The target is a bacterial DUF503 domain-containing protein: MDDMYVGAMKVRMIVRESHSLKDKRQVLSSIKDKLKNGFNVSVAEIDEQENRQMIVLGIGMVGNESQHVRHELEKIAQALRMHPIAEFVDQTTEVY

The starting binder is an antibody Fv: VH: DVQLKQSGPGLVQPSQSLSITCTVSGFSLTRNQVHWVRQSPGKGLEWLGVINPKGDKLYNAAFISRLTISKDNSKSQVFFKMNSLQANDTGIYYCGRLRLFGALDYWGQGTSVTVSS VL: DIQMTQTTSSLSASLGDRVTISCRASQDISKNLNWYQQKPDGTVKLLIYYTSRLYSGVPSRFSGSGSGTDYSLTISNLEQEDIATYFCQQAYSNSLTFGGGTKLEIK

Here is the predicted structure of the unmutated complex.
Amino acid sequence: MDDMYVGAMKVRMIVRESHSLKDKRQVLSSIKDKLKNGFNVSVAEIDEQENRQMIVLGIGMVGNESQHVRHELEKIAQALRMHPIAEFVDQTTEVY
Amino acid sequence: DVQLKQSGPGLVQPSQSLSITCTVSGFSLTRNQVHWVRQSPGKGLEWLGVINPKGDKLYNAAFISRLTISKDNSKSQVFFKMNSLQANDTGIYYCGRLRLFGALDYWGQGTSVTVSS
Amino acid sequence: DIQMTQTTSSLSASLGDRVTISCRASQDISKNLNWYQQKPDGTVKLLIYYTSRLYSGVPSRFSGSGSGTDYSLTISNLEQEDIATYFCQQAYSNSLTFGGGTKLEIK
Repeated sequence: MDDMYVGAMKVRMIVRESHSLKDKRQVLSSIKDKLKNGFNVSVAEIDEQENRQMIVLGIGMVGNESQHVRHELEKIAQALRMHPIAEFVDQTTEVY
Repeated sequence: DVQLKQSGPGLVQPSQSLSITCTVSGFSLTRNQVHWVRQSPGKGLEWLGVINPKGDKLYNAAFISRLTISKDNSKSQVFFKMNSLQANDTGIYYCGRLRLFGALDYWGQGTSVTVSS
Repeated sequence: DIQMTQTTSSLSASLGDRVTISCRASQDISKNLNWYQQKPDGTVKLLIYYTSRLYSGVPSRFSGSGSGTDYSLTISNLEQEDIATYFCQQAYSNSLTFGGGTKLEIK
């Protein structure tokens, strides 16, 4: 019994140099596009939509092995920690 | 008042190691990524790697086996070490601060490195 | 992984001219494109970030444009101090990459 696992990850990031919601949303759109192109995930901004600097991402994926799902989410977290524009604040990761 | 100051020029024997210290002022290493870039004579700029605020590193795949980047936040210093240098590693090595949508807005003065036999 | 191509390696123009330097990415980089000036002494300075935003202290005769894979830097009213090599750089990837550079000479 182990034919489907669901991973969920919440990430907070801050764009310190953002001067407007337009600036933040351009960075957010780029992050979402990069994640969708590089990983088999669903990604959305799940909070702080009107904050000029804070981004809160929800990231979800499914897989057939728990360790694979966990490994892929950790790859995403590491990529976000190395993001050139947005500063990584924290994450919460669960695999069901 | 942002400044990145690099250790002086290097003359390195083949197979030896290169060490460069980038001392920063006017900003905190706990809030900023520092990147390393080099330029060989007559070539464009080549990205080497980065260290982020939390100390995580990412290296250009071509250099990962011989490159180490580290830092000391309290001394405001970033350390670059590359092993096993050969003649084609001759060039100018820069550290730079990442800001403004992924731009290196301040660069060190460069460290001229010559690998000679 | 993302290759940045500047097909013009050198360019010669007269004082007062308008020139455009092109940069192409191997994939869509969502306007995450920066421009640098490298003087003959090796000094590197940021000119334009995020495609079209002028860095502080950079003369307004510099401008940038583009989207997707195709980007350009325009220098109007060329001055003697503009003798330099110009590089584009993408920041879409966590691994930065640079174009090969375009050397600008003034007749």

The site combines helical stretches of the target, around D23–N37 and Q78–M82, with loop residues V15–S18 and H83–I85 and the strand residue E87. Antibody residues are marked HC (heavy chain) or LC (light chain), and unmarked residues belong to the target. Numbering is sequential along each chain. Initially, HC Q33, HC N52, HC L98 and LC N94 gather around A79–P84, while HC F101 lies against D23, V27 and I85. Salt bridges join HC R99 to E17 and LC R53 to D23. All structures and binding effects here are computed and would need testing at the bench. Each design is compared with its parent, the best design up to that point.

The double mutation HC V50I/L100I underperforms the starting antibody by a wide margin in silico. In the parent, HC V50 in CDR-H2 only grazes M82, as HC L100 in CDR-H3 does E17. The mutant cannot be placed reliably on the target, and such slight contacts do not explain why.

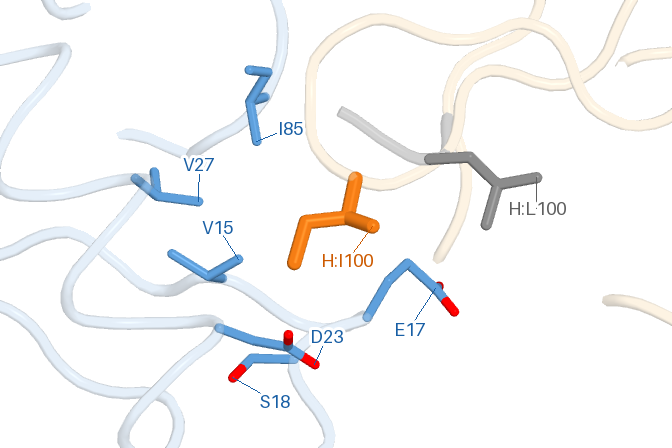
HC L100I near target V15, E17, S18 and D23, with the old side chain gray, the new one orange and target residues blue. These views use one predicted model apiece and draw its polar contacts as dashes; the description keeps to bonds found in a majority of the models.

HC K57T with LC S30Y is expected to help. The CDR-H2 position remains at the fringe of M82 with either residue. In CDR-L1, however, a serine that scarcely reaches D33 becomes a tyrosine that rests against it and hydrogen-bonds to it. Nearby, LC Y50 gains a hydrogen bond to Q26 while LC N32 loses one to target S30. The ring's longer reach is a plausible cause, although the mutations are not tested apart. Both are carried forward.

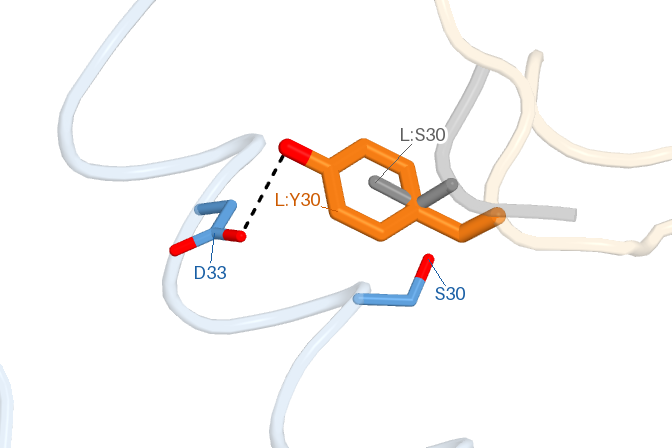
LC S30Y beside target S30 and D33.

With HC L58Y/L98S, predicted binding is much weaker. The parent's HC L58 in CDR-H2 touches M82, and HC L98 in CDR-H3 covers P84. No dependable model of the new complex emerges. Serine may leave the nonpolar proline ring uncovered, or tyrosine may crowd the methionine.

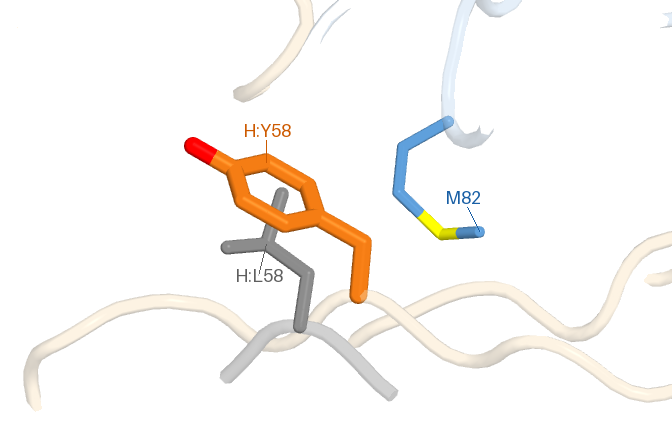
HC L58Y next to target M82.

LC Y30F/S93D is far superior by the score. Phenylalanine gives up the hydrogen bond to D33 but lies along target S29, S30 and D33, with its backbone hydrogen-bonded to Q26. In CDR-L3, a serine that only skirts K34 and P84 becomes an aspartate that forms a salt bridge with K34, and neighboring LC Y92 gains a hydrogen bond to that lysine's backbone. Broader packing and charge pairing may both contribute. This design becomes the parent.

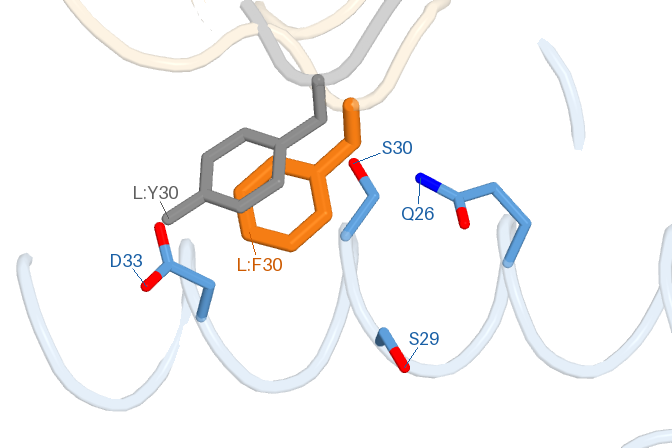
LC Y30F with target Q26, S29, S30 and D33.

Combining HC R99Y with LC Y92K is expected to hurt severely. The mutations remove the CDR-H3 salt bridge to E17 and a CDR-L3 tyrosine that lies against target S30 and K34 and hydrogen-bonds to D33. The resulting binding mode is uncertain, but the new lysine could also be repelled by K34.

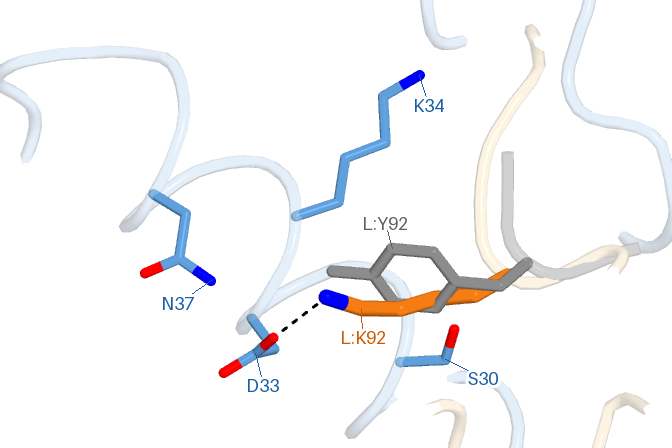
LC Y92K among target S30, D33, K34 and N37.

HC R99N alone is far inferior by the score. The arginine pairs with E17 despite lying close to the like-charged R16, whereas the asparagine variant finds no convincing placement. A short, neutral amide cannot replace a salt bridge, which suggests that the attraction to E17 outweighs any repulsion from R16.

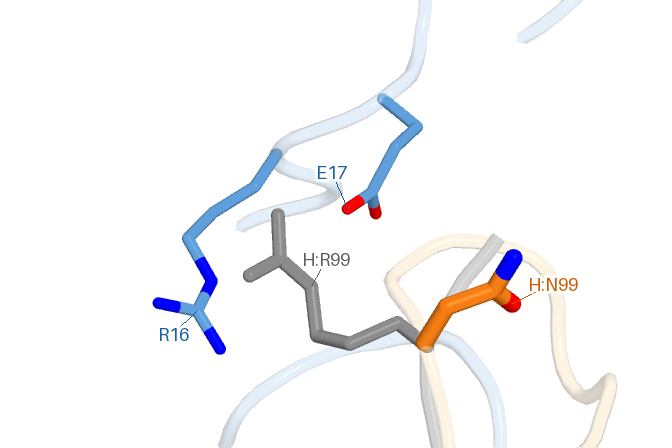
HC R99N, overlaid on the parent's pose, near target R16 and E17.

Predicted binding is far weaker for HC Q33K/N52R. Both parent amides recognize target backbone: HC Q33 in CDR-H1 hydrogen-bonds to H83, and HC N52 in CDR-H2 to R81 while also touching M82. The mutant's contacts cannot be assigned with confidence. Long cationic side chains may fit poorly so close to the main chain and to R81.

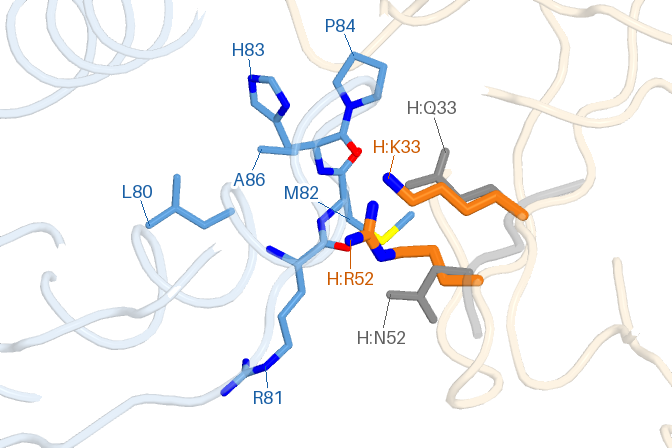
HC Q33K/N52R, superimposed on the parent's pose, beside target R81, M82, H83 and P84.

HC L58S together with LC N94K greatly underperforms in silico. In the current parent HC L58 only brushes M82, and serine does the same. The CDR-L3 lysine keeps contact with M82 but loses the asparagine's hydrogen bonds to K34 and the A79 backbone. Elsewhere, a salt bridge between HC R31 and E87 disappears. Replacing a hydrogen-bond acceptor with a positive charge beside K34 seems the likelier problem, though it is not isolated.

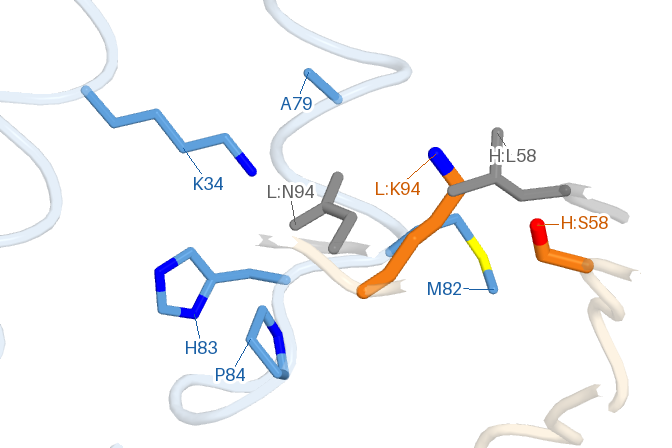
LC N94K and HC L58S around target K34, A79, M82, H83 and P84.

The pair HC D56Y and LC A91G is expected to hurt substantially. HC D56 in CDR-H2 sits at the edge of Q78, R81 and M82, while LC A91 in CDR-L3 meets P84. The variant yields no trustworthy complex. Glycine removes a methyl group from beside the proline and may loosen the loop, and tyrosine trades negative charge for bulk near R81. Either could matter.

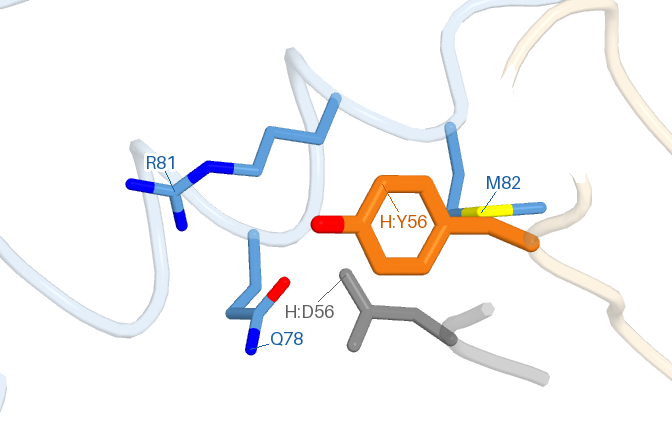
HC D56Y facing target Q78, R81 and M82.

The single mutation HC R31H makes predicted binding much weaker. In the parent, this CDR-H1 arginine forms a salt bridge with E87, and its backbone hydrogen-bonds to R16. Histidine makes no lasting contact with the target. Reaching the acidic partner appears to be worth the cost of a positive charge near R16.

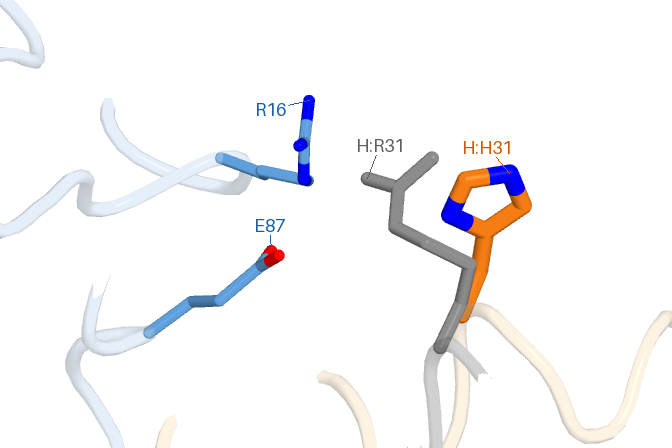
HC R31H with target R16 and E87.

LC F30S, which restores the starting residue, underperforms heavily in silico. Packing along target S29, S30 and D33 dwindles to a glancing touch on D33, and the backbone hydrogen bond to Q26 goes. LC Y92 also loses its hydrogen bond to D33, and HC R31 its bridge to E87. Because the mutation stands alone, it supports a role for the ring in seating CDR-L1 on the helix.

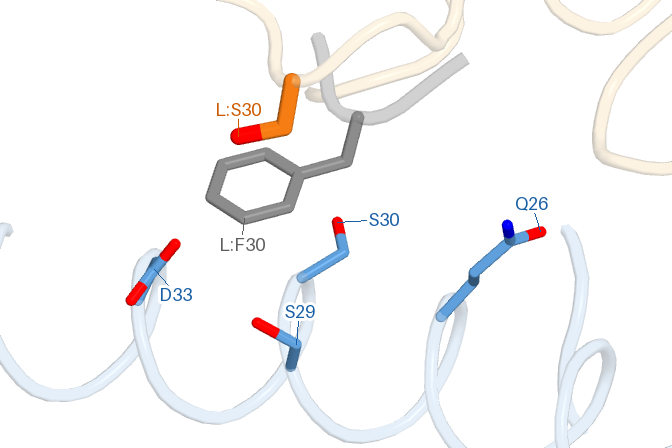
LC F30S alongside target Q26, S29, S30 and D33.

By the score, LC F30L/D93L is markedly inferior. It replaces both the ring on the helix and the aspartate paired with K34, and the modelled complex has no well-defined arrangement. Leucine lacks the flat face of one and the charge of the other, but the two costs cannot be separated.

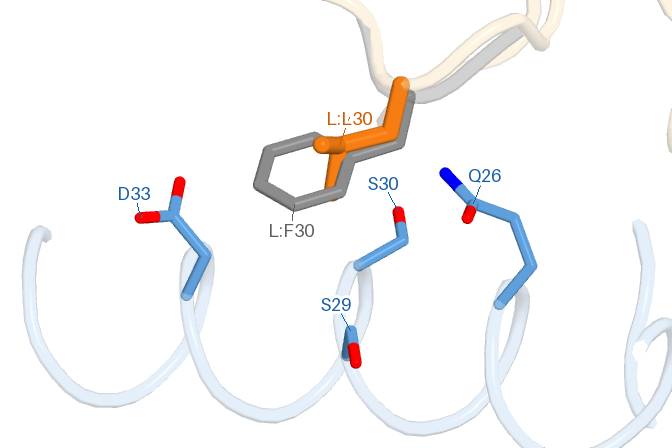
LC F30L, placed on the parent's pose, by target Q26, S29, S30 and D33.

HC Q33W plus LC D93M is expected to hurt considerably. Glutamine's hydrogen bond to the H83 backbone is put at risk, and methionine cannot sustain the salt bridge to K34. With no reliable structure for the mutant, crowding by tryptophan and the missing charge both remain possible causes.

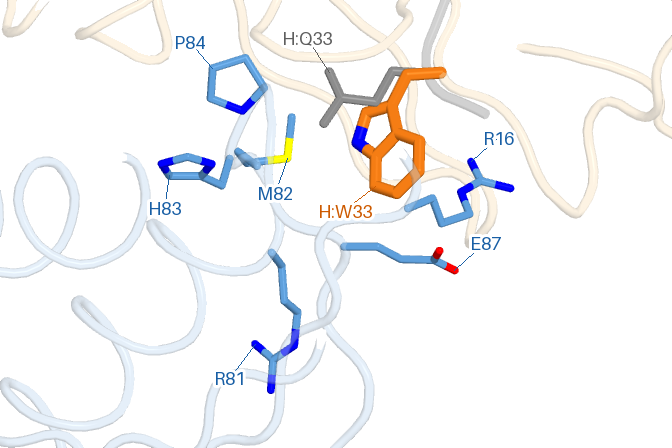
HC Q33W, overlaid on the parent's pose, near target R16, M82, H83, P84 and E87.

For HC L98E, predicted binding is far weaker. Leucine offers P84 a nonpolar surface, whereas the glutamate variant has no credible docking position. Burying a carboxylate against proline would probably cost hydration without supplying a countercharge, a reading consistent with the earlier design containing HC L98S.

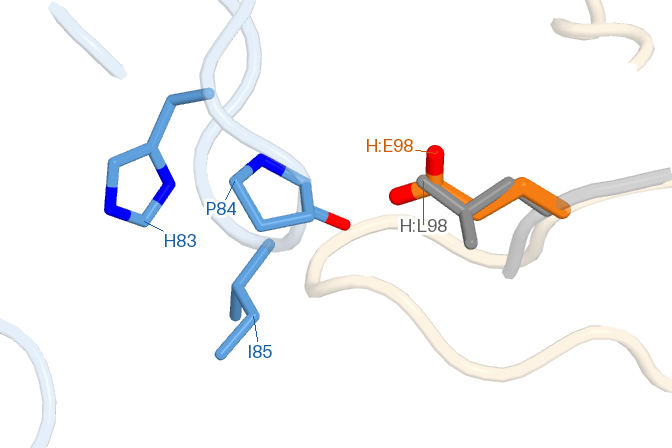
HC L98E, superimposed on the parent's pose, beside target H83, P84 and I85.

HC L100M with LC Y92A is inferior by the score. Methionine lies against E17 just as the parent's leucine does. Alanine, however, surrenders the tyrosine's packing and its hydrogen bonds to D33 and K34, making only a backbone hydrogen bond to target S30. Contacts shift elsewhere too: LC Y50 and LC R53 gain packing, while HC R31 loses its bonds to R16 and E87. The missing ring is the more visible explanation, though methionine may contribute.

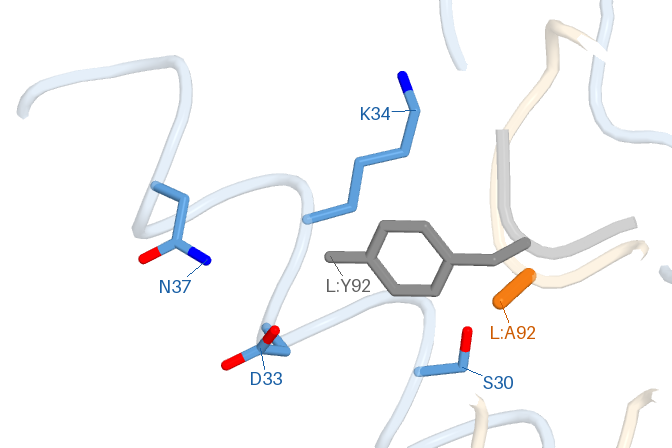
LC Y92A near target S30, D33, K34 and N37.

HC N52S performs on a par with the parent in silico. Serine keeps the contact with M82 but drops the hydrogen bond to the R81 backbone, so that bond appears dispensable. The parent, with its asparagine, is retained.

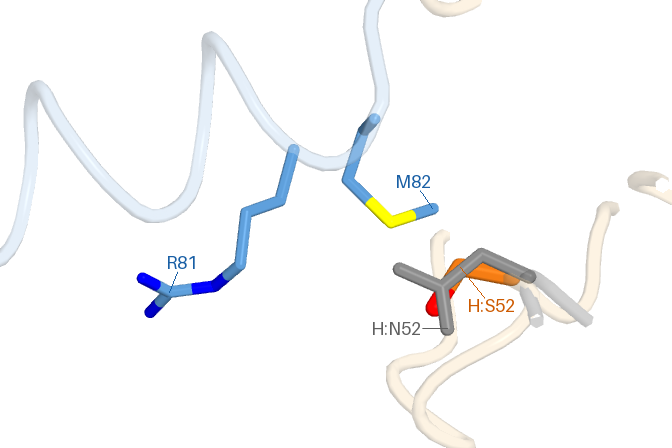
HC N52S next to target R81 and M82.

Pairing HC R99Y with LC L96F leaves predicted binding much weaker. The parent's LC L96 in CDR-L3 hardly reaches P84, and the mutant model is too uncertain to show whether a ring fits there. Loss of the E17 salt bridge is a likely factor, since every design that replaces HC R99 fares similarly.

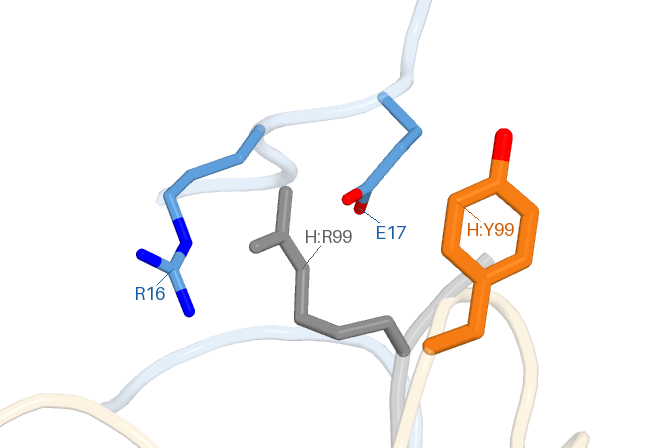
HC R99Y, placed on the parent's pose, with target R16 and E17.

LC N32F outperforms the parent by a wide margin in silico. This CDR-L1 asparagine hydrogen-bonds to target S30 and touches I85. Phenylalanine forgoes the bond and spreads across target Q26, V27, S30 and I85. The ring probably fills a partly nonpolar patch between helix and loop better than a small amide can. The mutation is kept.

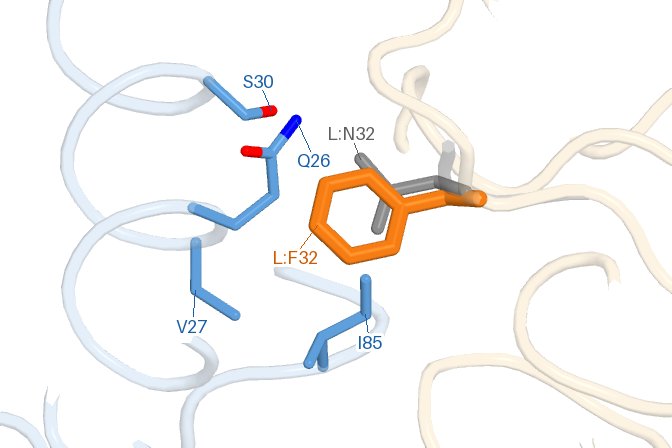
LC N32F among target Q26, V27, S30 and I85.

The best design overall carries HC K57T and LC S30F/N32F/S93D: VH: DVQLKQSGPGLVQPSQSLSITCTVSGFSLTRNQVHWVRQSPGKGLEWLGVINPKGDTLYNAAFISRLTISKDNSKSQVFFKMNSLQANDTGIYYCGRLRLFGALDYWGQGTSVTVSS VL: DIQMTQTTSSLSASLGDRVTISCRASQDIFKFLNWYQQKPDGTVKLLIYYTSRLYSGVPSRFSGSGSGTDYSLTISNLEQEDIATYFCQQAYDNSLTFGGGTKLEIK

It is far superior to the starting antibody by the score, and its interface is predicted with confidence.

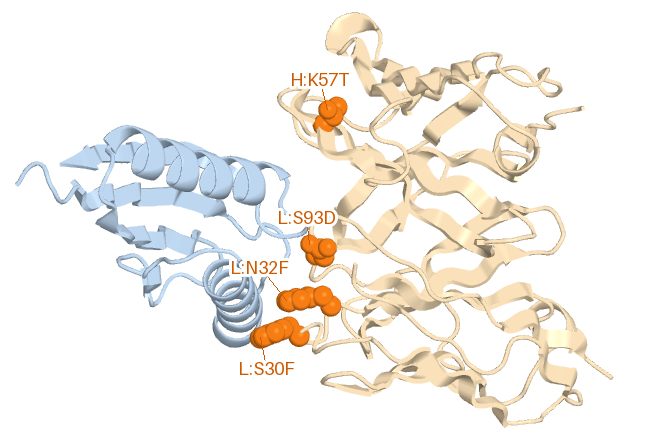
The whole final complex, with the target pale blue, the binder pale orange and side chains that differ from the start as orange spheres.

Against this target, the predictions favor aromatic side chains along the Q26–K34 helix. Single mutations support phenylalanine at LC 30 and LC 32, and paired ones point to tyrosine at LC 92. Around M82–I85, the preferred surface is nonpolar, notably leucine at HC 98 against P84, accompanied by HC V50 on M82 and the unvaried HC F101 on V27 and I85. Arginines at HC 31 and HC 99 supply partners for E87 and E17. With less certainty, because they change only alongside other residues, the models also favor aspartate at LC 93 and asparagine at LC 94 near K34, and glutamine at HC 33 against the H83 backbone. HC 52 accepts either asparagine or serine.

The predictions argue against removing either of those arginines, shrinking the rings on the helix or placing a charge against P84, and more tentatively against adding lysine near K34. Individual hydrogen bonds appear more negotiable, as at HC 52 and LC 32, where packing is preserved or extended.